The site on this STAS domain-containing protein from Bacteroidales posed a problem of mixed chemistry. Charged, polar and hydrophobic groups lay close together across loops, strands and helices, and an antibody had to cover them while making up for the water that the polar groups would lose.

The target sequence was: MRIIRMRRVPFIDSTGIHNLTNLCRRSQKEKITVILSGVNPKVHATLVQADFYTLLGEENICPHINVALERAKEILEKKKVRKSSAKH

The starting antibody Fv was: VH: QVQLVQSGAEVKKPGASVKLSCKASGYNSLNYYIHWVRQAPGQSLEWLGWIKFSDGVTQYSQKFQDRVTITRDTSARTSYMELSSLRSGDTAVYFCARQDLHVDTRALDYWGKGTLVTVSS VL: DIQMTQSPDSLAVSLGERATINCKSSQSLLDENEEDSVLAWYQQKPGQPPKVLIYWADTRMSGVPDRFSASGSGTDFTLTISSLQAADVAVYYCHQSLSSPVTFGQGTKVEIK

Predicted complex (target, then binder):
């Protein structure tokens, strides 16, 4: 599980998109969920153009840290339910 | 383009109910709040509540919680606001407005044109 | 409830001159986790819905002209129009969304002198 706080990121260029994309893909291969928090409208537009809804899922792009933490809690609760059901 | 289309003006008598609609178009996501906000003639903006479109969870202003119900129909991309036990003080323009949950603005970025509700005996 | 009080209630300003609007909240609007104030400014022209100009107390929405600026933190906030244009005749509202219920100031009407 990784929460990336982007509150202090005013814009993101092509190099930044490349690096973030690679981080997200590496995390996905390792089964680590990535959640973005605090994205401003300008950065959000760039992420949409770079197809981050497909890459991360829209529910993992959160407005602020409190929402991101609740999303992380949901993911952990899902893992507990799945493990319990699989023992059935 | 993002657009919120609201239902037409309503004239009601005291004690009646009104149900207003707000249809969203131009978004591919359900990850937003729809807020309902009213404005009496010559007055400020007054918040009624919001609904999270993806799961239907609501929050209401305590002032209105006994009289207001906000719902949504995800297939129609439409939110509804029902206000019961109407009185003359409920005469206002009723707006719906979007809060996008992918961005960190905590602001209402798109507004409908509003629906005038007139309550008169 | 967080009360939002604007001053003045109305303001007459000559074209090209500065207009200054204040907003005071009854409680701090600082979100300590984000280290910024949850305050927005809206413009409402006659017969139109409000339009957001500023979020997080000082950040302009995309497409808002540079003559609009805002500042403040905690409980005291200011919206400034550096050179008033005819298109800026409107009512301006401050808005807090830190806590429920969401509340607005009473509005400041800006007119040409």
């Amino acid at each position: 599980m990784r929460i990336i706080r982007m509150r202090r990121v005013p814009f993101i260029d092509s190099t930044g998109i490349h690096n973030l994309t690679n981080l997200c893909r590496r995390s996905q291969k390792e089964k680590i969920t990535v959640i973005l928090s605090g994205v401003n409208p300008k950065v959000h537009a760039t992420l949409v153009q770079a197809d981050f809804y497909t890459l991360l899922g829209e529910e993992n792009i959160c407005p602020h840290i409190n929402v991101a933490l609740e999303r992380a809690k949901e993911i952990l609760e899902k893992k507990k339910v799945r493990k319990s059901s699989a023992k059935h | 383009q993002v657009q919120l289309v609201q239902s037409g003006a309503e004239v009601k008598k005291p004690g009646a109910s009104v149900k207003l609609s707000c249809k969203a178009s131009g978004y591919n996501s359900l990850n937003y709040y729809i807020h309902w906000v009213r404005q009496a003639p010559g007055q400020s903006l007054e918040w009624l509540g919001w609904i999270k479109f993806s799961d239907g969870v609501t929050q209401y202003s305590q002032k209105f919680q006994d009289r207001v119900t906000i719902t949504r129909d995800t297939s129609a991309r439409t939110s509804y606001m029902e206000l019961s036990s109407l009185r003359s003080g409920d005469t206002a323009v009723y707006f719906c407005a979007r809060q996008d949950l992918h961005v960190d603005t905590r602001a209402l970025d798109y507004w409908g044109k509003g629906t005038l509700v007139t309550v008169s005996s | 409830d967080i009360q939002m009080t604007q001053s003045p209630d109305s303001l007459a300003v000559s074209l090209g001159e500065r207009a200054t609007i204040n907003c005071k909240s009854s409680q701090s609007l600082l979100d300590e986790n984000e280290e910024d104030s949850v305050l927005a400014w809206y413009q409402q022209k006659p017969g139109q819905p409000p339009k957001v100009l500023i979020y997080w107390a000082d950040t302009r929405m995309s497409g808002v002209p540079d003559r609009f600026s805002a500042s403040g933190s905690g409980t005291d906030f200011t919206l400034t129009i550096s050179s008033l244009q005819a298109a800026d005749v409107a009512v301006y509202y401050c808005h807090q969304s830190l806590s429920s219920p969401v509340t607005f100031g009473q509005g400041t009407k800006v007119e040409i002198k």

All complexes of target and binder were modelled, and the binding outcomes drawn from them are predictions rather than measurements. Heavy- and light-chain residues carry the prefixes H: and L:, and target residues have none. Numbering is sequential along each chain and follows no antibody scheme.

The first variant combined H:R106H in CDR-H3 with L:E34Q in CDR-L1 and was predicted to bind more weakly than the starting design. Both replacements exchanged a charged side chain for a largely neutral one. Neither antibody could be placed reliably on the target, so no contact explained the difference.

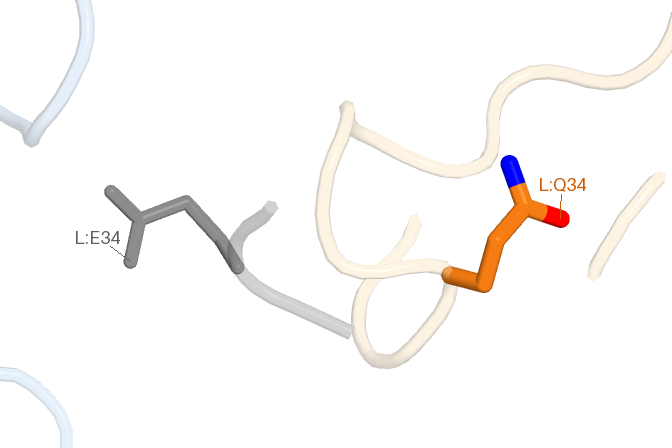
L:E34Q is shown with the old binder laid onto the new pose, the old side chain gray and the new one orange; target residues, blue in close-ups, are too distant to appear. Each close-up shows one of several predicted models, with close polar atoms joined by dashes; the text counts only contacts that most of the models share.

H:S29G in CDR-H1 together with L:N33Q in CDR-L1 made binding less likely, by the model. One removed a hydroxyl-bearing side chain and the other lengthened an amide. The binding geometry remained uncertain, and neither was kept.

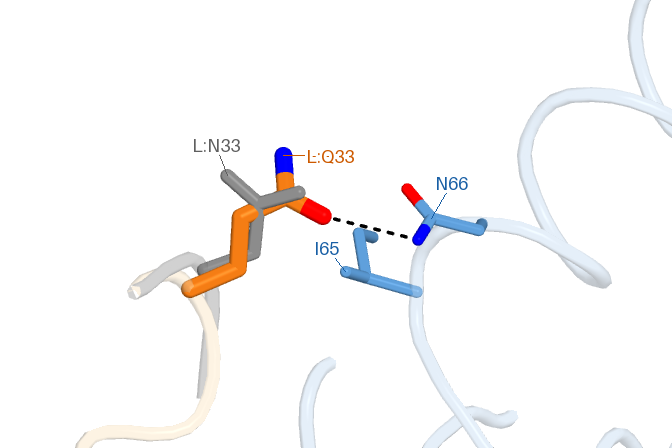
L:N33Q is shown with target I65 and N66.

H:H102N in CDR-H3 left predicted binding about the same. Exchanging the imidazole for a smaller amide produced no dependable pose, and the starting design remained the best design so far.

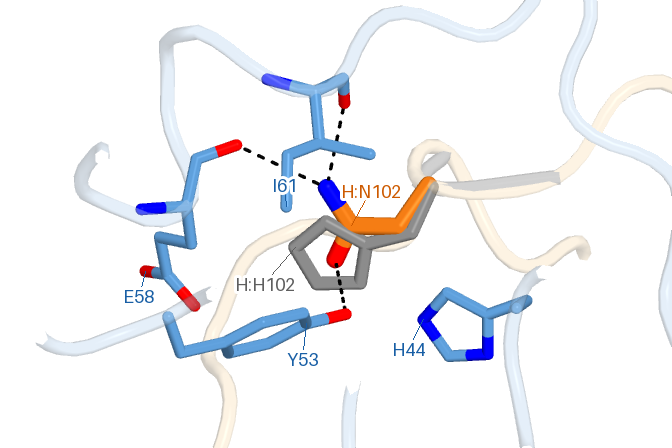
H:H102N is shown with target H44, Y53, E58 and I61.

The framework replacement L:Y55L weakened predicted binding. Leucine retained hydrophobic bulk without the aromatic ring or hydroxyl, but the complex was too uncertain to show whether either had touched the target.

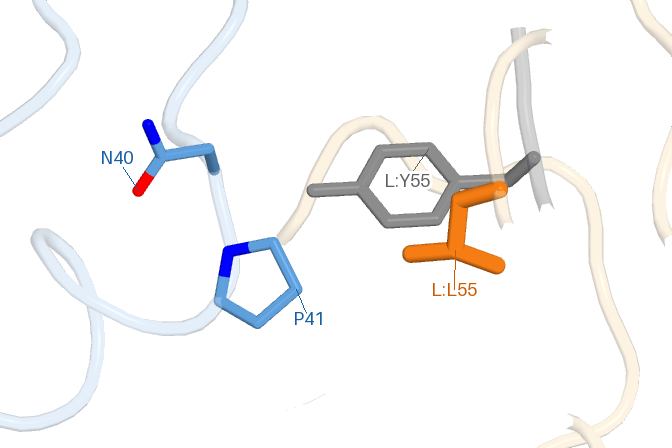
L:Y55L is shown with target N40 and P41.

With H:R106P, the model rated the antibody less likely to bind. Proline removed a positive charge and restricted the CDR-H3 backbone. Without a settled pose, these effects could not be separated.

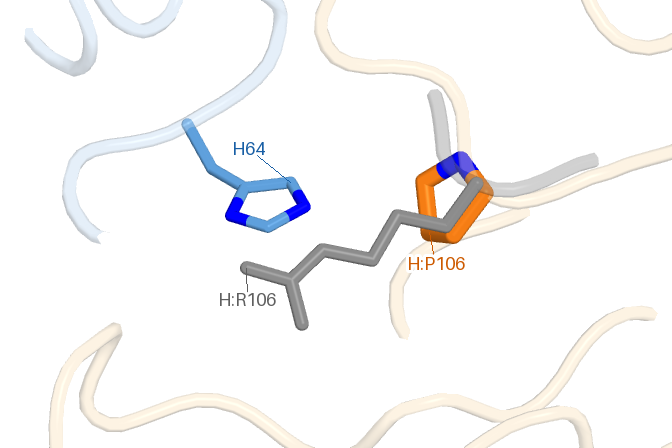
H:R106P is shown with target H64.

The pair H:R106K and L:Y55F was predicted to bind more weakly. The positive charge and the aromatic ring were both preserved, and the still unresolved complex offered no reason for the loss.

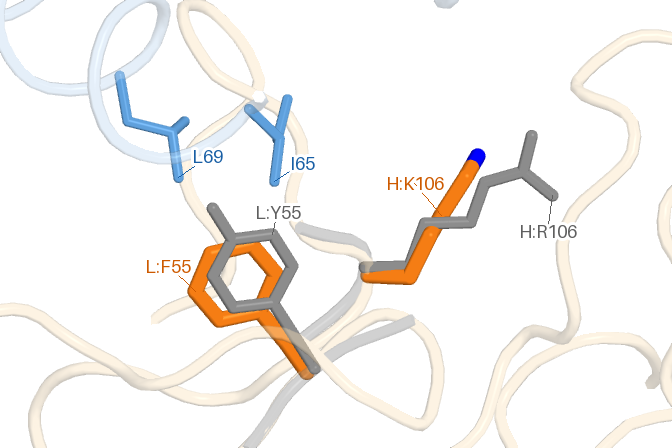
L:Y55F and H:R106K are shown with target I65 and L69, with the old binder laid onto the new pose.

H:V103L in CDR-H3 also lowered the computed likelihood of binding. It enlarged an aliphatic side chain by one carbon, again with no trustworthy contacts to interpret. The starting design was retained.

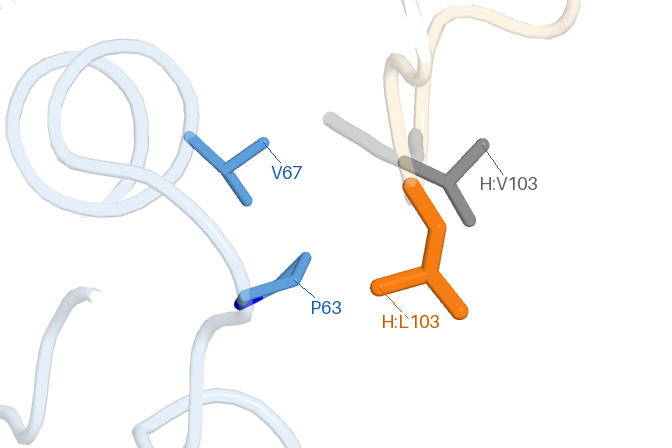
H:V103L is shown with target P63 and V67, with the old binder superimposed on the new pose.

The variant combining H:D100H in CDR-H3 with L:N33L was predicted to bind more tightly than the start. It also adopted a defined pose. H:H100 rested against target H44, while L:L33 packed against I65 and hydrogen-bonded to R5 through its own backbone. Leucine plausibly suited the nonpolar I65 better than an amide did, although the gain could not be assigned to either replacement alone. Both were carried forward.

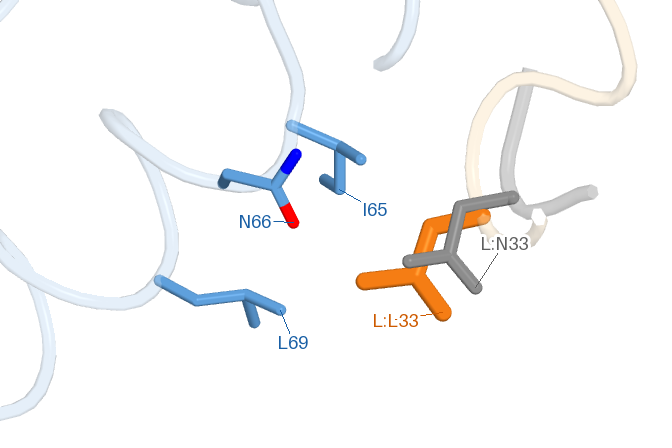
L:N33L is shown with target I65, N66 and L69.

On this background, H:H102N tightened predicted binding. The histidine had lain against Y53, E58 and I61 and hydrogen-bonded to the backbone of the latter two. Asparagine kept those bonds and the Y53 packing, and added a hydrogen bond to Y53. Elsewhere, H:S29 gained a hydrogen bond to E58. The compact amide appeared to match these polar groups better than the ring. Its earlier lack of effect suggested that the benefit depended on the rest of the interface being in place. The replacement was kept.

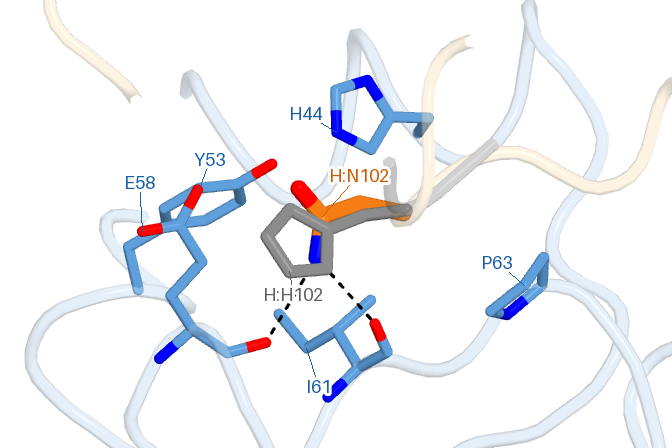
H:H102N is shown with target H44, Y53, E58, I61 and P63.

L:E34Y was predicted to bind far more weakly than the best design so far. The glutamate had formed salt bridges with R5 and R7, packed against R7, H64 and I65, and hydrogen-bonded to the I65 backbone. With tyrosine, the model could no longer place the antibody with confidence. A bulky neutral ring was probably a poor substitute for a carboxylate that paired with the arginines.

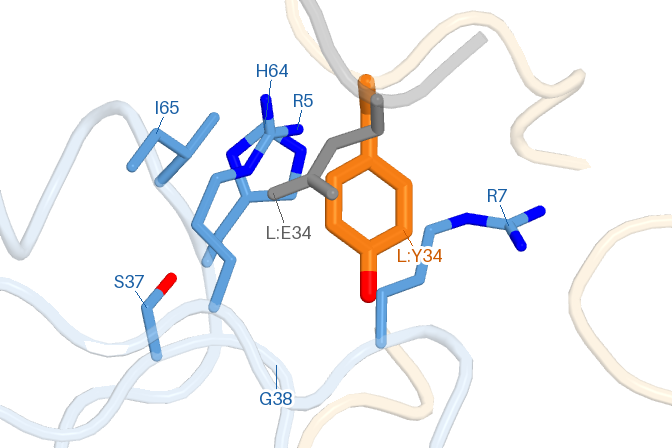
L:E34Y is shown with target R5, R7, S37, G38, H64 and I65.

Combining L:E34G with L:E35D made binding less likely, by the model. Glycine held no stable contact, and L:L33 lost its backbone bond to R5. L:E35 had only grazed R8, whereas L:D35 formed a salt bridge with R5. L:E32 gained packing and a hydrogen bond with N66, and H:D104 gained contact with H64. These additions apparently did not make up for the lost L:E34 network, though the two effects were not separated. Both glutamates were retained.

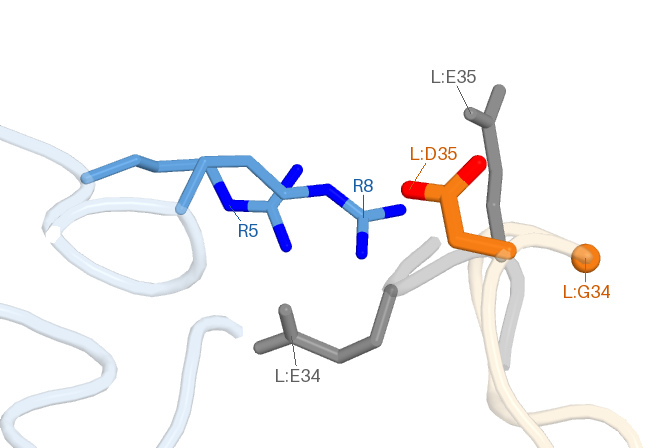
L:E34G and L:E35D are shown with target R5 and R8, with the old binder laid onto the new pose.

H:D104N in CDR-H3 was predicted to bind more tightly. Aspartate had formed a salt bridge with R7, packed against G38, V39 and P63, and made a backbone-to-backbone hydrogen bond with V39. Asparagine preserved that bond, added one to the G38 backbone, and lay along G38, V39 and N40. The salt bridge and P63 contact disappeared, as did the packing of H:V103 against P41. Unlike a carboxylate, an amide can donate a hydrogen bond to a backbone carbonyl, which may explain why the trade was favorable. This variant became the best design so far.

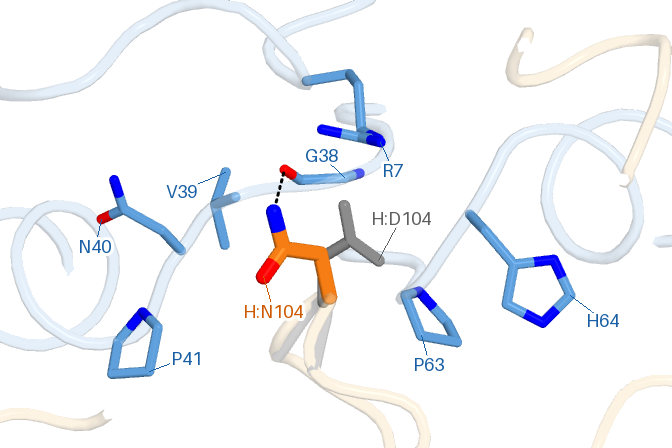
H:D104N is shown with target R7, G38, V39, N40, P41, P63 and H64.

At the same position, H:N104Y weakened predicted binding and was not kept. The backbone bond with V39 survived, but the ring packed against R7, G38 and H64, giving up the G38 hydrogen bond and the packing on V39 and N40. L:D36 also stopped packing against R7. Across the three residues tried, a close polar fit to the target loop seemed to matter more than charge or size.

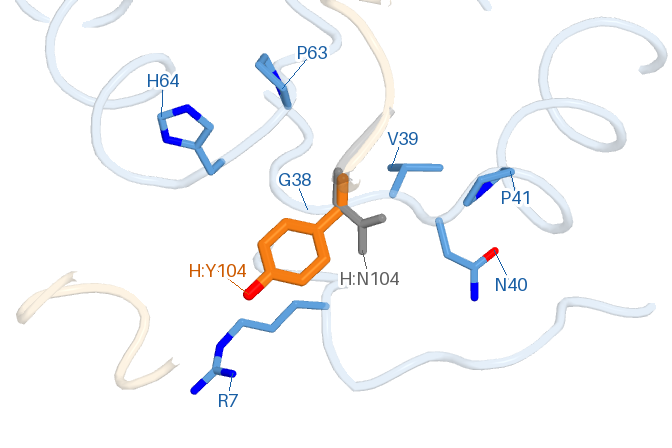
H:N104Y is shown with target R7, G38, V39, N40, P41, P63 and H64.

H:R106I made no appreciable difference to predicted binding, so arginine stayed. Both side chains packed against H64, suggesting that this contact did not require a charge. The earlier histidine, proline and lysine variants had fared worse, but all came from the starting design and two carried a second replacement, so they were not directly comparable.

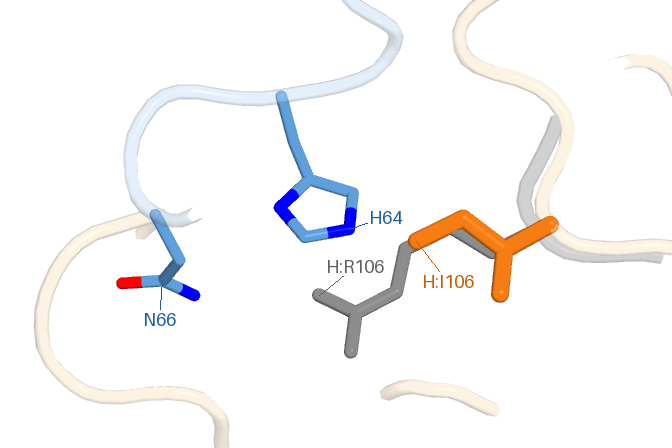
H:R106I is shown with target H64 and N66.

By the model, H:L101I in CDR-H3 made the antibody far less likely to bind. Leucine had only brushed I61, C62 and P63, and isoleucine only P63, so direct contacts explained little. However, H:N104 lost its G38 hydrogen bond and its packing on V39 and N40. New contacts from H:N31 to E58, H:H100 to H44 and H:N102 to I61 did not compensate. Branching closer to the backbone may have reshaped CDR-H3. Leucine was retained.

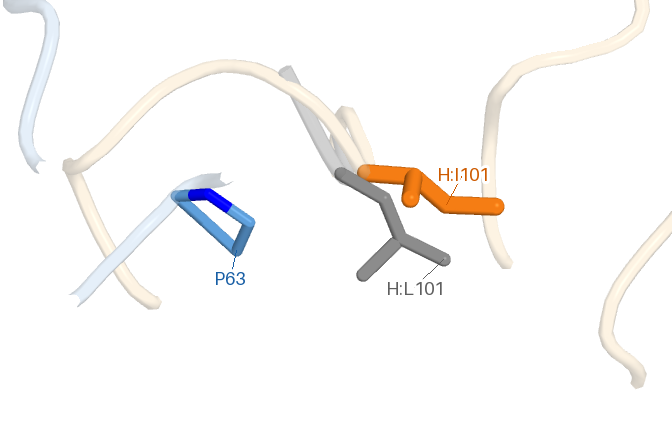
H:L101I is shown with target P63.

L:L33E was predicted to bind far more weakly. Glutamate hydrogen-bonded to N66 but lost the leucine's I65 packing and backbone bond to R5. L:E35 gained a salt bridge with R8 and H:H100 met H44, while H:N104 picked up P63 and lost its G38 bond and its V39 and N40 packing. A charge beside I65 may have shifted the whole interface, consistent with a preference for leucine over the polar residues tried here.

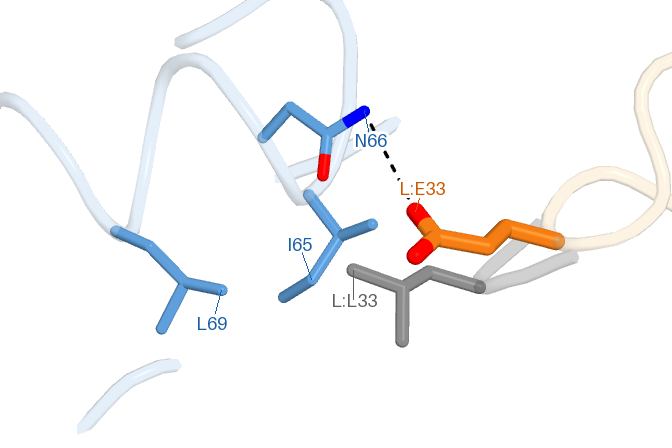
L:L33E is shown with target I65, N66 and L69.

The best design overall carried H:D100H, H:H102N, H:D104N and L:N33L. It was predicted to bind far more tightly than the start, with moderate confidence in its modelled interface.

Its sequence was: VH: QVQLVQSGAEVKKPGASVKLSCKASGYNSLNYYIHWVRQAPGQSLEWLGWIKFSDGVTQYSQKFQDRVTITRDTSARTSYMELSSLRSGDTAVYFCARQHLNVNTRALDYWGKGTLVTVSS VL: DIQMTQSPDSLAVSLGERATINCKSSQSLLDELEEDSVLAWYQQKPGQPPKVLIYWADTRMSGVPDRFSASGSGTDFTLTISSLQAADVAVYYCHQSLSSPVTFGQGTKVEIK

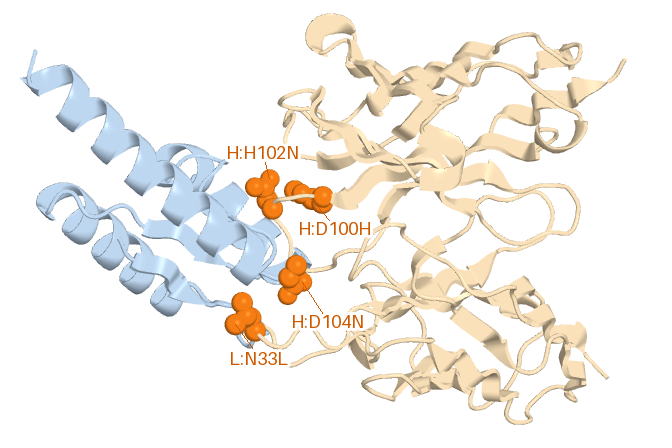
The whole final complex is shown with the target pale blue, the binder pale orange and the side chains that differ from the start as orange spheres.

Taken together, the predictions favored a CDR-L1 that met the target's arginines with acids and I65 with a hydrophobic side chain. L:E34 paired with R5 and R7, L:D36 paired with R7, and L:L33 covered I65, supported by L:W56 against R7 and a hydrogen bond from L:D31 to N66. In CDR-H3 they favored small neutral amides able to bond to the target backbone: H:N102 at E58 and I61, where it also engaged Y53, and H:N104 along G38 to N40. Around these, H:V103, H:T105 and H:R106 packed against H44, P41 and H64, respectively, with isoleucine serving about as well at H:106, and H:S29 and H:N31 contacted E58. H:H100 was absent from the final contacts, and its own contribution was unresolved. The predictions disfavored removing the acid at L:34, placing an acid at L:33, putting a large ring at H:104, and introducing β-branching at H:101, even though that residue scarcely touched the target.